# Fitting a minibinder to an Emticicia nucleotidyltransferase domain

The binder covers a largely helical patch on a nucleotidyltransferase domain-containing protein from Emticicia. A ridge of proline, leucine and isoleucine side chains runs through it, with tyrosines and charged residues alongside. All structures and binding outcomes here are computed rather than measured.

Target sequence: MNVQFDERGNLSPKNEEKFSLQLLKQCFVNEFQESQTRELIYEGLVRFLTNFYNFTKTSFEIWIDGSFVTKKVNPNDIDIVLIIDAHILKQKGAEIENLFKSKEAKLSYKVDAYTIAEYDIDSPQYPLFQIERAYWANWFGYTRRNRQGKRFPKGFTKLTFNGYEYQ

Starting binder: MSIFKIIIKIARLLNKLYFVDFSEKTAKEIKELLKELEAETGIDNLLEIFEKYLNTKDREIKFELFADFVKQMLEFFEEILEEER

Backbone model:
């Protein structure tokens, strides 16, 4: 898979590409040989995903955004949204906040993590998931407003982590 | 706080509760956010539905009020997003 960037250095066209961890590494680490930060960030992400999988005992989807998925040579971290079964978040949410989303966790993993509760489509709570999904898709699918108030469409990446090859 | 942030905060508070088990503290916080949303946007029915939901004891009616409330929240959120883009 060849990724393309626009003149602002963002993924183009605006889409939500599905990646493997291997492909993510190829496109955003191996292609940036001059980078001082990307390999360490990727290693932190793999540790994060592995530890999160071992803690929750479930597969999950992540969305990946921020400067790591741009042409920036030296991003400082990676931004992710974790889409997690709502029952797991209700049972383990406080521990997840402490272990994976705290200031200390961000420094250790170099991952800036957010979570979305996913409900069954037949659940009365399903619109709450739709609100969160739309919020993050809007945030990740466009640039921040420039000084003229304009936002430009951009791509971001998605990945499903199932834990088999990284335990 | 922006309109988007208010709606997201309400949604996240609701994520932690079944529709019949709101704590008094959480219910107050949601009501305050709904008042702020009404002041910023003019939307006038979400607080009314939420208060009916809180005061209803019949489980089937409470379920329907909750479902109606979150559906209307979603519809409003989608309108606001469309205005942004």
């Amino acid at each position: 898979m060849n990724v393309q960037f626009d003149e602002r250095g963002n993924l183009s066209p605006k889409n939500e590409e599905k990646f493997s961890l291997q492909l993510l590494k190829q496109c955003f680490v191996n292609e940036f040989q001059e980078s001082q930060t990307r390999e360490l960030i990727y290693e932190g992400l793999v540790r994060f995903l592995t530890n999160f999988y071992n803690f929750t005992k479930t597969s999950f989807e992540i969305w990946i955004d921020g400067s790591f998925v741009t042409k920036k040579v030296n991003p400082n971290d990676i931004d992710i949204v974790l889409i997690i079964d709502a029952h797991i978040l209700k049972q383990k949410g406080a521990e997840i906040e402490n272990l994976f989303k705290s200031k200390e966790a961000k420094l250790s993993y170099k991952v800036d993590a957010y979570t979305i509760a996913e409900y069954d489509i037949d659940s009365p709570q399903y619109p709450l998931f739709q609100i969160e999904r739309a919020y993050w898709a809007n945030w990740f699918g466009y640039t921040r407003r420039n000084r003229q108030g304009k936002r430009f469409p951009k791509g971001f990446t998605k990945l499903t982590f199932n834990g088999y090859e990284y335990q | 706080m922006s309109i988007f942030k208010i709606i997201i905060k309400i949604a996240r508070l609701l994520n932690k509760l079944y529709f019949v088990d709101f704590s008094e503290k959480t219910a107050k916080e949601i009501k305050e956010l709904l008042k702020e949303l009404e002041a910023e946007t003019g939307i006038d029915n979400l607080l009314e539905i939420f208060e009916k939901y809180l005061n209803t004891k019949d489980r089937e009616i409470k379920f329907e009020l909750f479902a109606d409330f979150v559906k209307q929240m979603l519809e409003f959120f989608e309108e606001i997003l469309e205005e942004e883009r």

The binder has 85 residues, so every higher residue number belongs to the target, and every mutation is in the binder. Its helices 1 and 4 initially meet the ridge of P124, P127, L128 and I131, plus neighbors such as Y119, E132 and Y135. Each mutant is compared with the baseline, the best design up to that point.

## 1. I7K, A11L and F77A

I7K, A11L and F77A together get a predicted call of much worse. In the baseline, I7 and A11 graze target I131, while F77 covers I131, A134 and Y135. The mutant cannot be placed reliably. Losing the ring and crowding position 11 are both plausible causes.

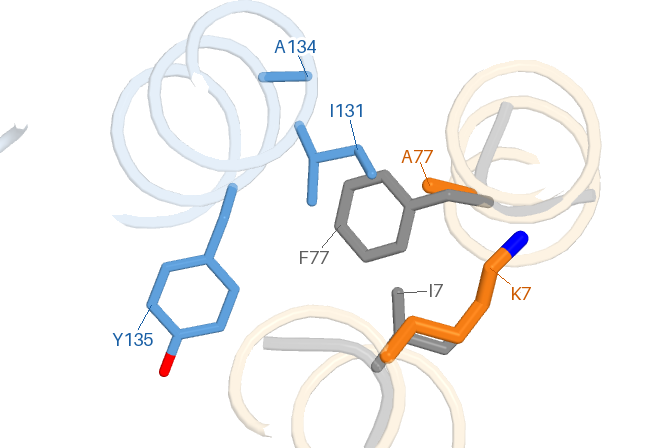
F77A and I7K, laid onto the earlier pose near I131, A134 and Y135, with old side chains gray, new ones orange and target residues blue. Dashes in these pictures mark polar contacts in a single prediction; the description keeps to bonds found in a majority of the models.

## 2. E60K, F66N and V70Q

Introduced into this binder, E60K, F66N and V70Q are a predicted setback for binding. Position 60 stays off the target. N66 only brushes P124 and Q125, where phenylalanine rested, and Q70 keeps valine's partners, P127 and L128. Polar amides probably suit this greasy stretch poorly, even though binder Y18 picks up L128.

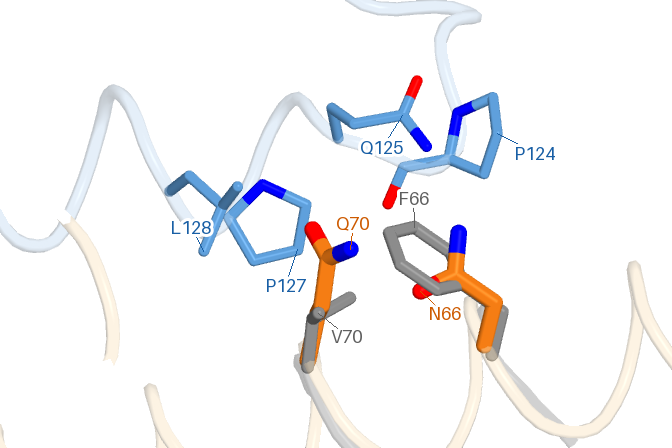
V70Q and F66N beside target P124, Q125, P127 and L128.

## 3. I7L, F66A and L74F

I7L, F66A and L74F are expected to lower affinity sharply. Positions 7 and 66 fall out of contact, while F74 meets the same P127, Q130 and I131 as leucine did. The missing ring at 66 or the added bulk at 74 could be responsible.

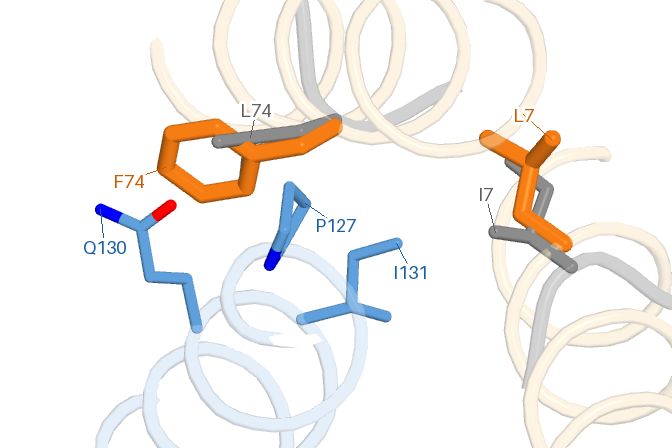
L74F and I7L with target P127, Q130 and I131.

## 4. L74V

For L74V alone, the predicted call is much worse. Leucine in helix 4 lies against target P127, Q130 and I131, and with valine no dependable pose emerges. Valine branches right next to the backbone, which may strain the helix or fit awkwardly against the ridge.

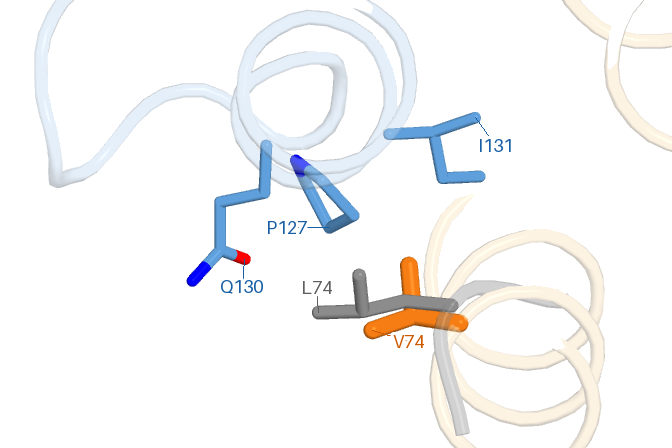
L74V near target P127, Q130 and I131.

## 5. Y18W

Y18W is a roughly neutral change for predicted binding. The helix 1 tyrosine skims target K90 and Q125. Tryptophan settles against Q125, and binder F19 gains Y119, but the extra contact brings no clear benefit, so the baseline stays.

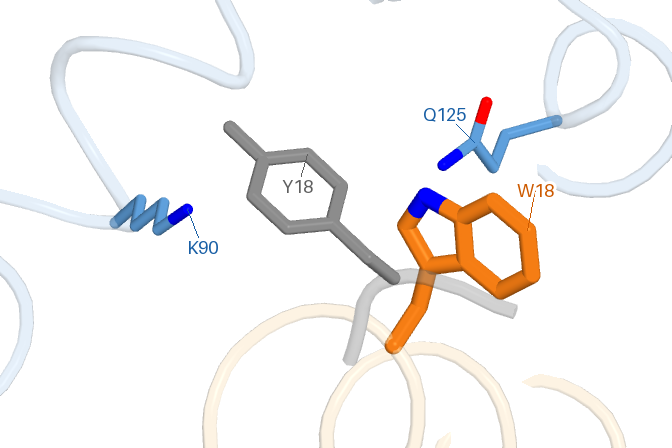
Y18W beside target K90 and Q125.

## 6. L14S, V20Y, V70L and L74A

L14S, V20Y, V70L and L74A are expected to raise affinity, and all four carry forward. L70 adds target Q125 to P127 and L128, while A74 keeps P127 and I131 but releases Q130. S14 loosens its hold on L128, and Y20 just reaches K90. Elsewhere, binder A11 gains I131, F19 gains Y119, and F66 loses Q125.

A larger residue at 70 and a smaller one at 74 may seat helix 4 better, though no mutation is isolated. Alanine also favors helices, which could explain why it is tolerated here when valine alone is not.

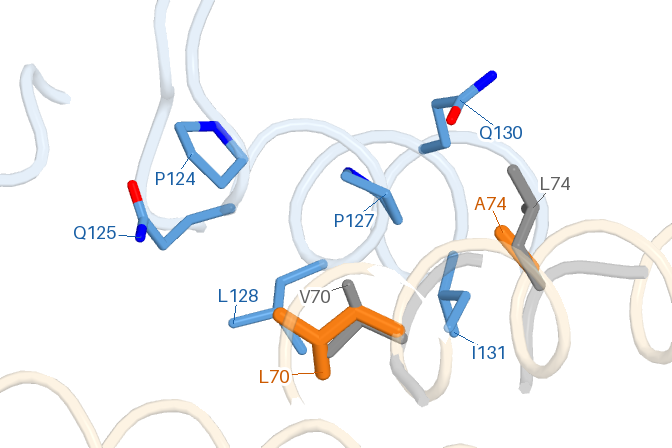
V70L and L74A along target P124, Q125, P127, L128, Q130 and I131.

## 7. F19L, L70E and A74D

The predicted call on F19L, L70E and A74D is much worse, and the binder adopts a different pose. L19 leaves target A86, K90 and Y119 for R145 and G149. E70 forms salt bridges with R145 and R151, and D74 hydrogen bonds to Y135. Burying acids against the nonpolar ridge is costly, which likely drives the move.

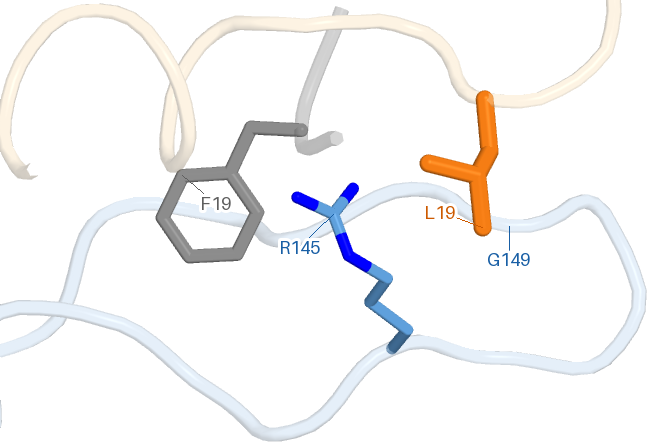
F19L near target R145 and G149, with the old binder laid onto the new pose.

## 8. K71L

Introduced into helix 4, K71L makes little predicted difference. Leucine rests on target P127, which lysine only grazed, while binder F19 loses Y119. The gain and loss may cancel, and lysine stays.

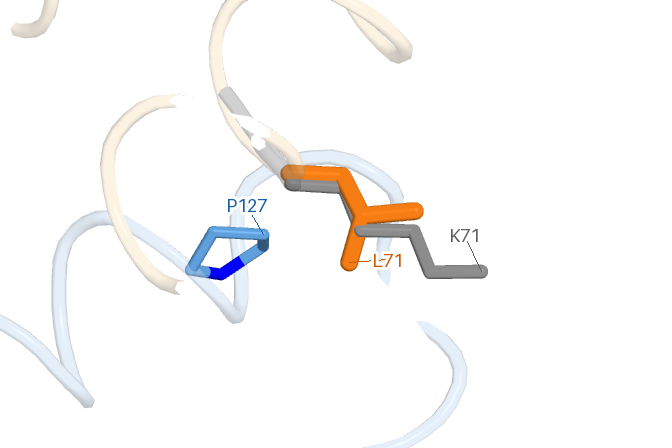
K71L next to target P127.

## 9. I8Q

I8Q is expected to raise affinity and joins the baseline. Isoleucine in helix 1 touches target I131, E132 and Y135. Glutamine gives up I131, keeps the other two, and hydrogen bonds to E132. Binder F4 and K5 now reach Y135 and I7 meets I131, although R12 loses its salt bridge to E132.

This single mutation earns the credit. The likely reason is that an amide offers the neighboring carboxylate a partner, which isoleucine cannot do.

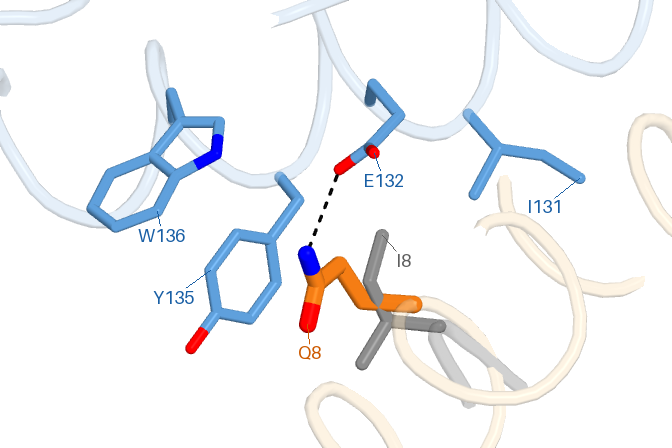
I8Q among target I131, E132, Y135 and W136.

## 10. I7V, Y18N and F77V

I7V, Y18N and F77V draw a predicted call of worse. V7 retreats from target I131, N18 loses Y119 and Q125, and V77 keeps I131 without A134 or Y135. All three side chains shrink, and new contacts from binder F4 and R12 apparently cannot replace the lost coverage.

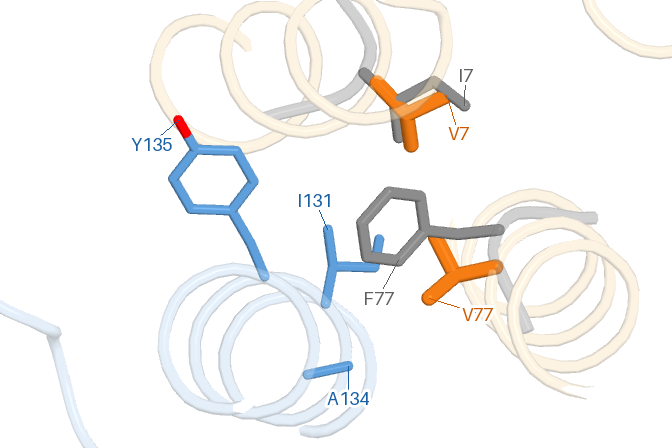
F77V and I7V near target I131, A134 and Y135.

## 11. F63V, F77L and E84M

Together, F63V, F77L and E84M are a setback for modelled binding. V63 no longer reaches target P124, and M84 trades the R145 salt bridge for a faint touch on N138. L77, like valine, holds only I131, suggesting that spanning to A134 and Y135 takes a broader side chain.

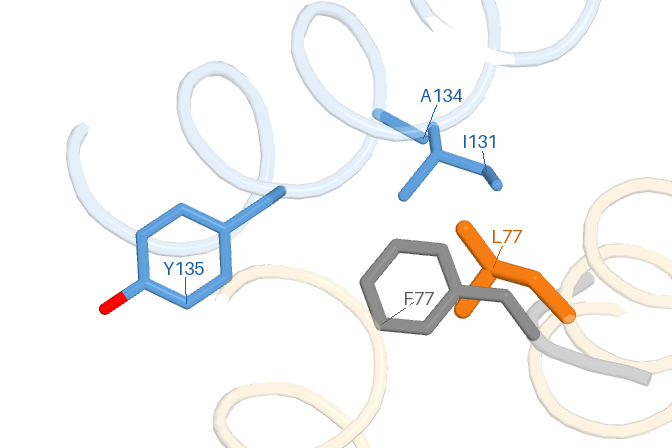
F77L facing target I131, A134 and Y135.

## 12. A11K, Y18T, F63W and E84D

A11K, Y18T, F63W and E84D are expected to lower affinity greatly. K11 adds a salt bridge to target E132, and D84 pairs with R151 as well as R145. However, T18 loses Y119, W63 loses P124, and binder F4, K5 and I7 come away from Y135 and I131. Extra charge pairs seem a poor exchange for that close fit.

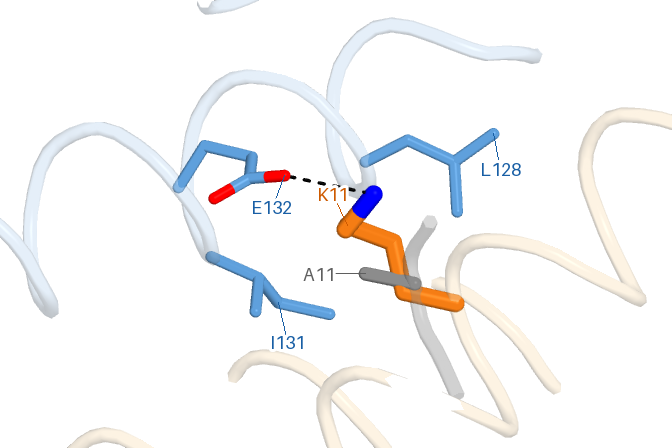
A11K beside target L128, I131 and E132.

## 13. K5Y, A11F and A74K

For K5Y, A11F and A74K, the predicted call is much worse. The baseline has K5 on target Y135 and both alanines against I131, but the mutant yields no trustworthy complex. Large side chains at those snug positions may hold the helices off the ridge.

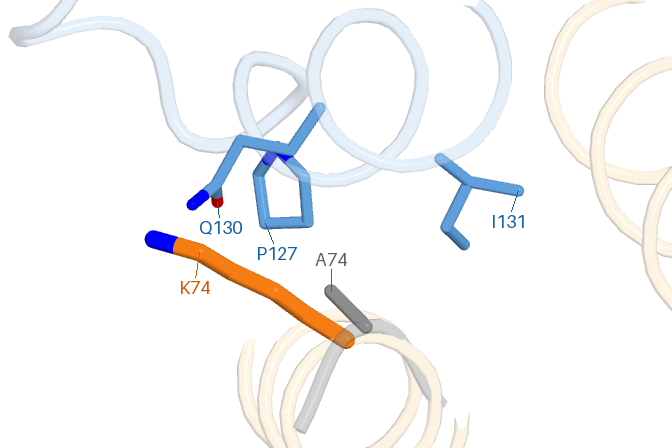
A74K, laid onto the earlier pose near target P127, Q130 and I131.

## 14. Y18F, D21G and M73L

Y18F, D21G and M73L are a predicted improvement for binding and become the baseline. F18 keeps target Y119 and Q125, L73 keeps I131, and loop position 21 remains out of contact. Binder R12 regains its E132 salt bridge and hydrogen bonds to the T115 backbone, while S14 loses L128 and L70 loses Q125. The mutated residues keep the same partners, so their contacts do not explain the gain.

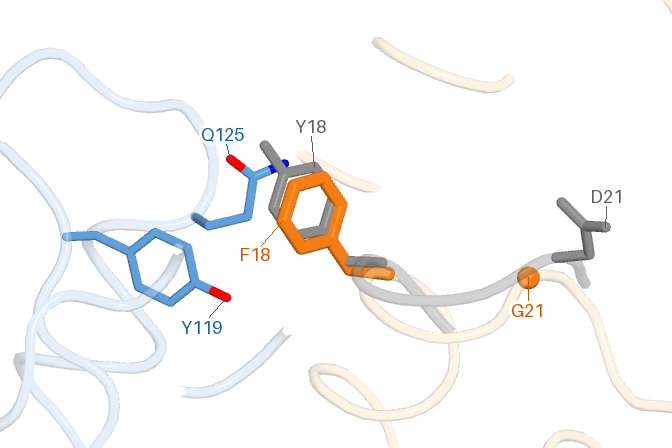
Y18F and D21G, with target Y119 and Q125.

## 15. F4Y, A11V and A67G

F4Y, A11V and A67G are expected to lower affinity. Y4 stays on target Y135, and G67 skims P124 as alanine did. V11 adds L128 and E132 to I131, but binder K5 slips off Y135, Q8 loses its close fit against E132, and R12 loses T115. Valine may displace its neighbors, or glycine may destabilize helix 4.

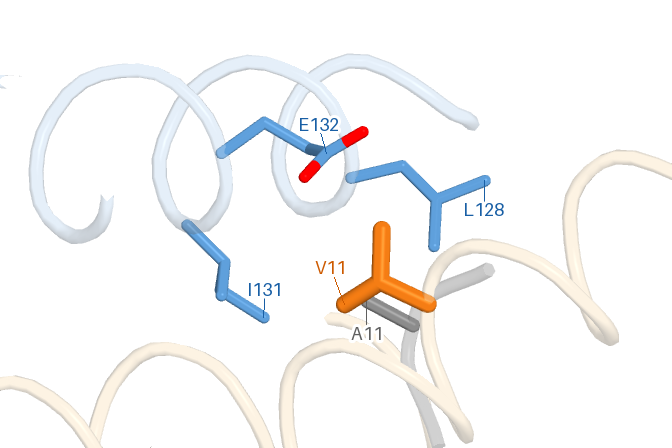
A11V against target L128, I131 and E132.

## The final design

The best design is mutant 14, predicted to bind far better than the start, with a confidently modelled interface. It carries I8Q, L14S, Y18F, V20Y, D21G, V70L, M73L and L74A.

Final binder: MSIFKIIQKIARLSNKLFFYGFSEKTAKEIKELLKELEAETGIDNLLEIFEKYLNTKDREIKFELFADFLKQLAEFFEEILEEER

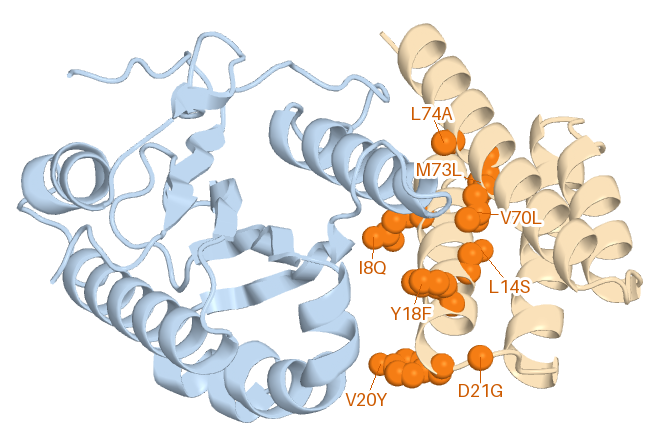
The final complex, with the target pale blue, the binder pale orange and side chains that differ from the start as orange spheres.

## What this target wants

The predictions favor nonpolar coverage of the target's ridge: binder F63 on P124, L70 on P127 and L128, L73 on I131, and F77 spanning I131, A134 and Y135, with L81 continuing to N138. Alanine suits the close approaches at 11 and 74. On helix 1, aromatic residues at 4, 18 and 19 cover Y135, Y119 and the A86 to K90 region, respectively.

Polar side chains are favored where they have partners: Q8 and R12 at target E132, N15 at Y119, and E84 at R145.

The predictions argue against valine at 74, acids facing the ridge, larger residues at 11, and shrinking the rings at 18, 63, 66 or 77. Only the valine warning rests on a single mutation, so the others are less certain.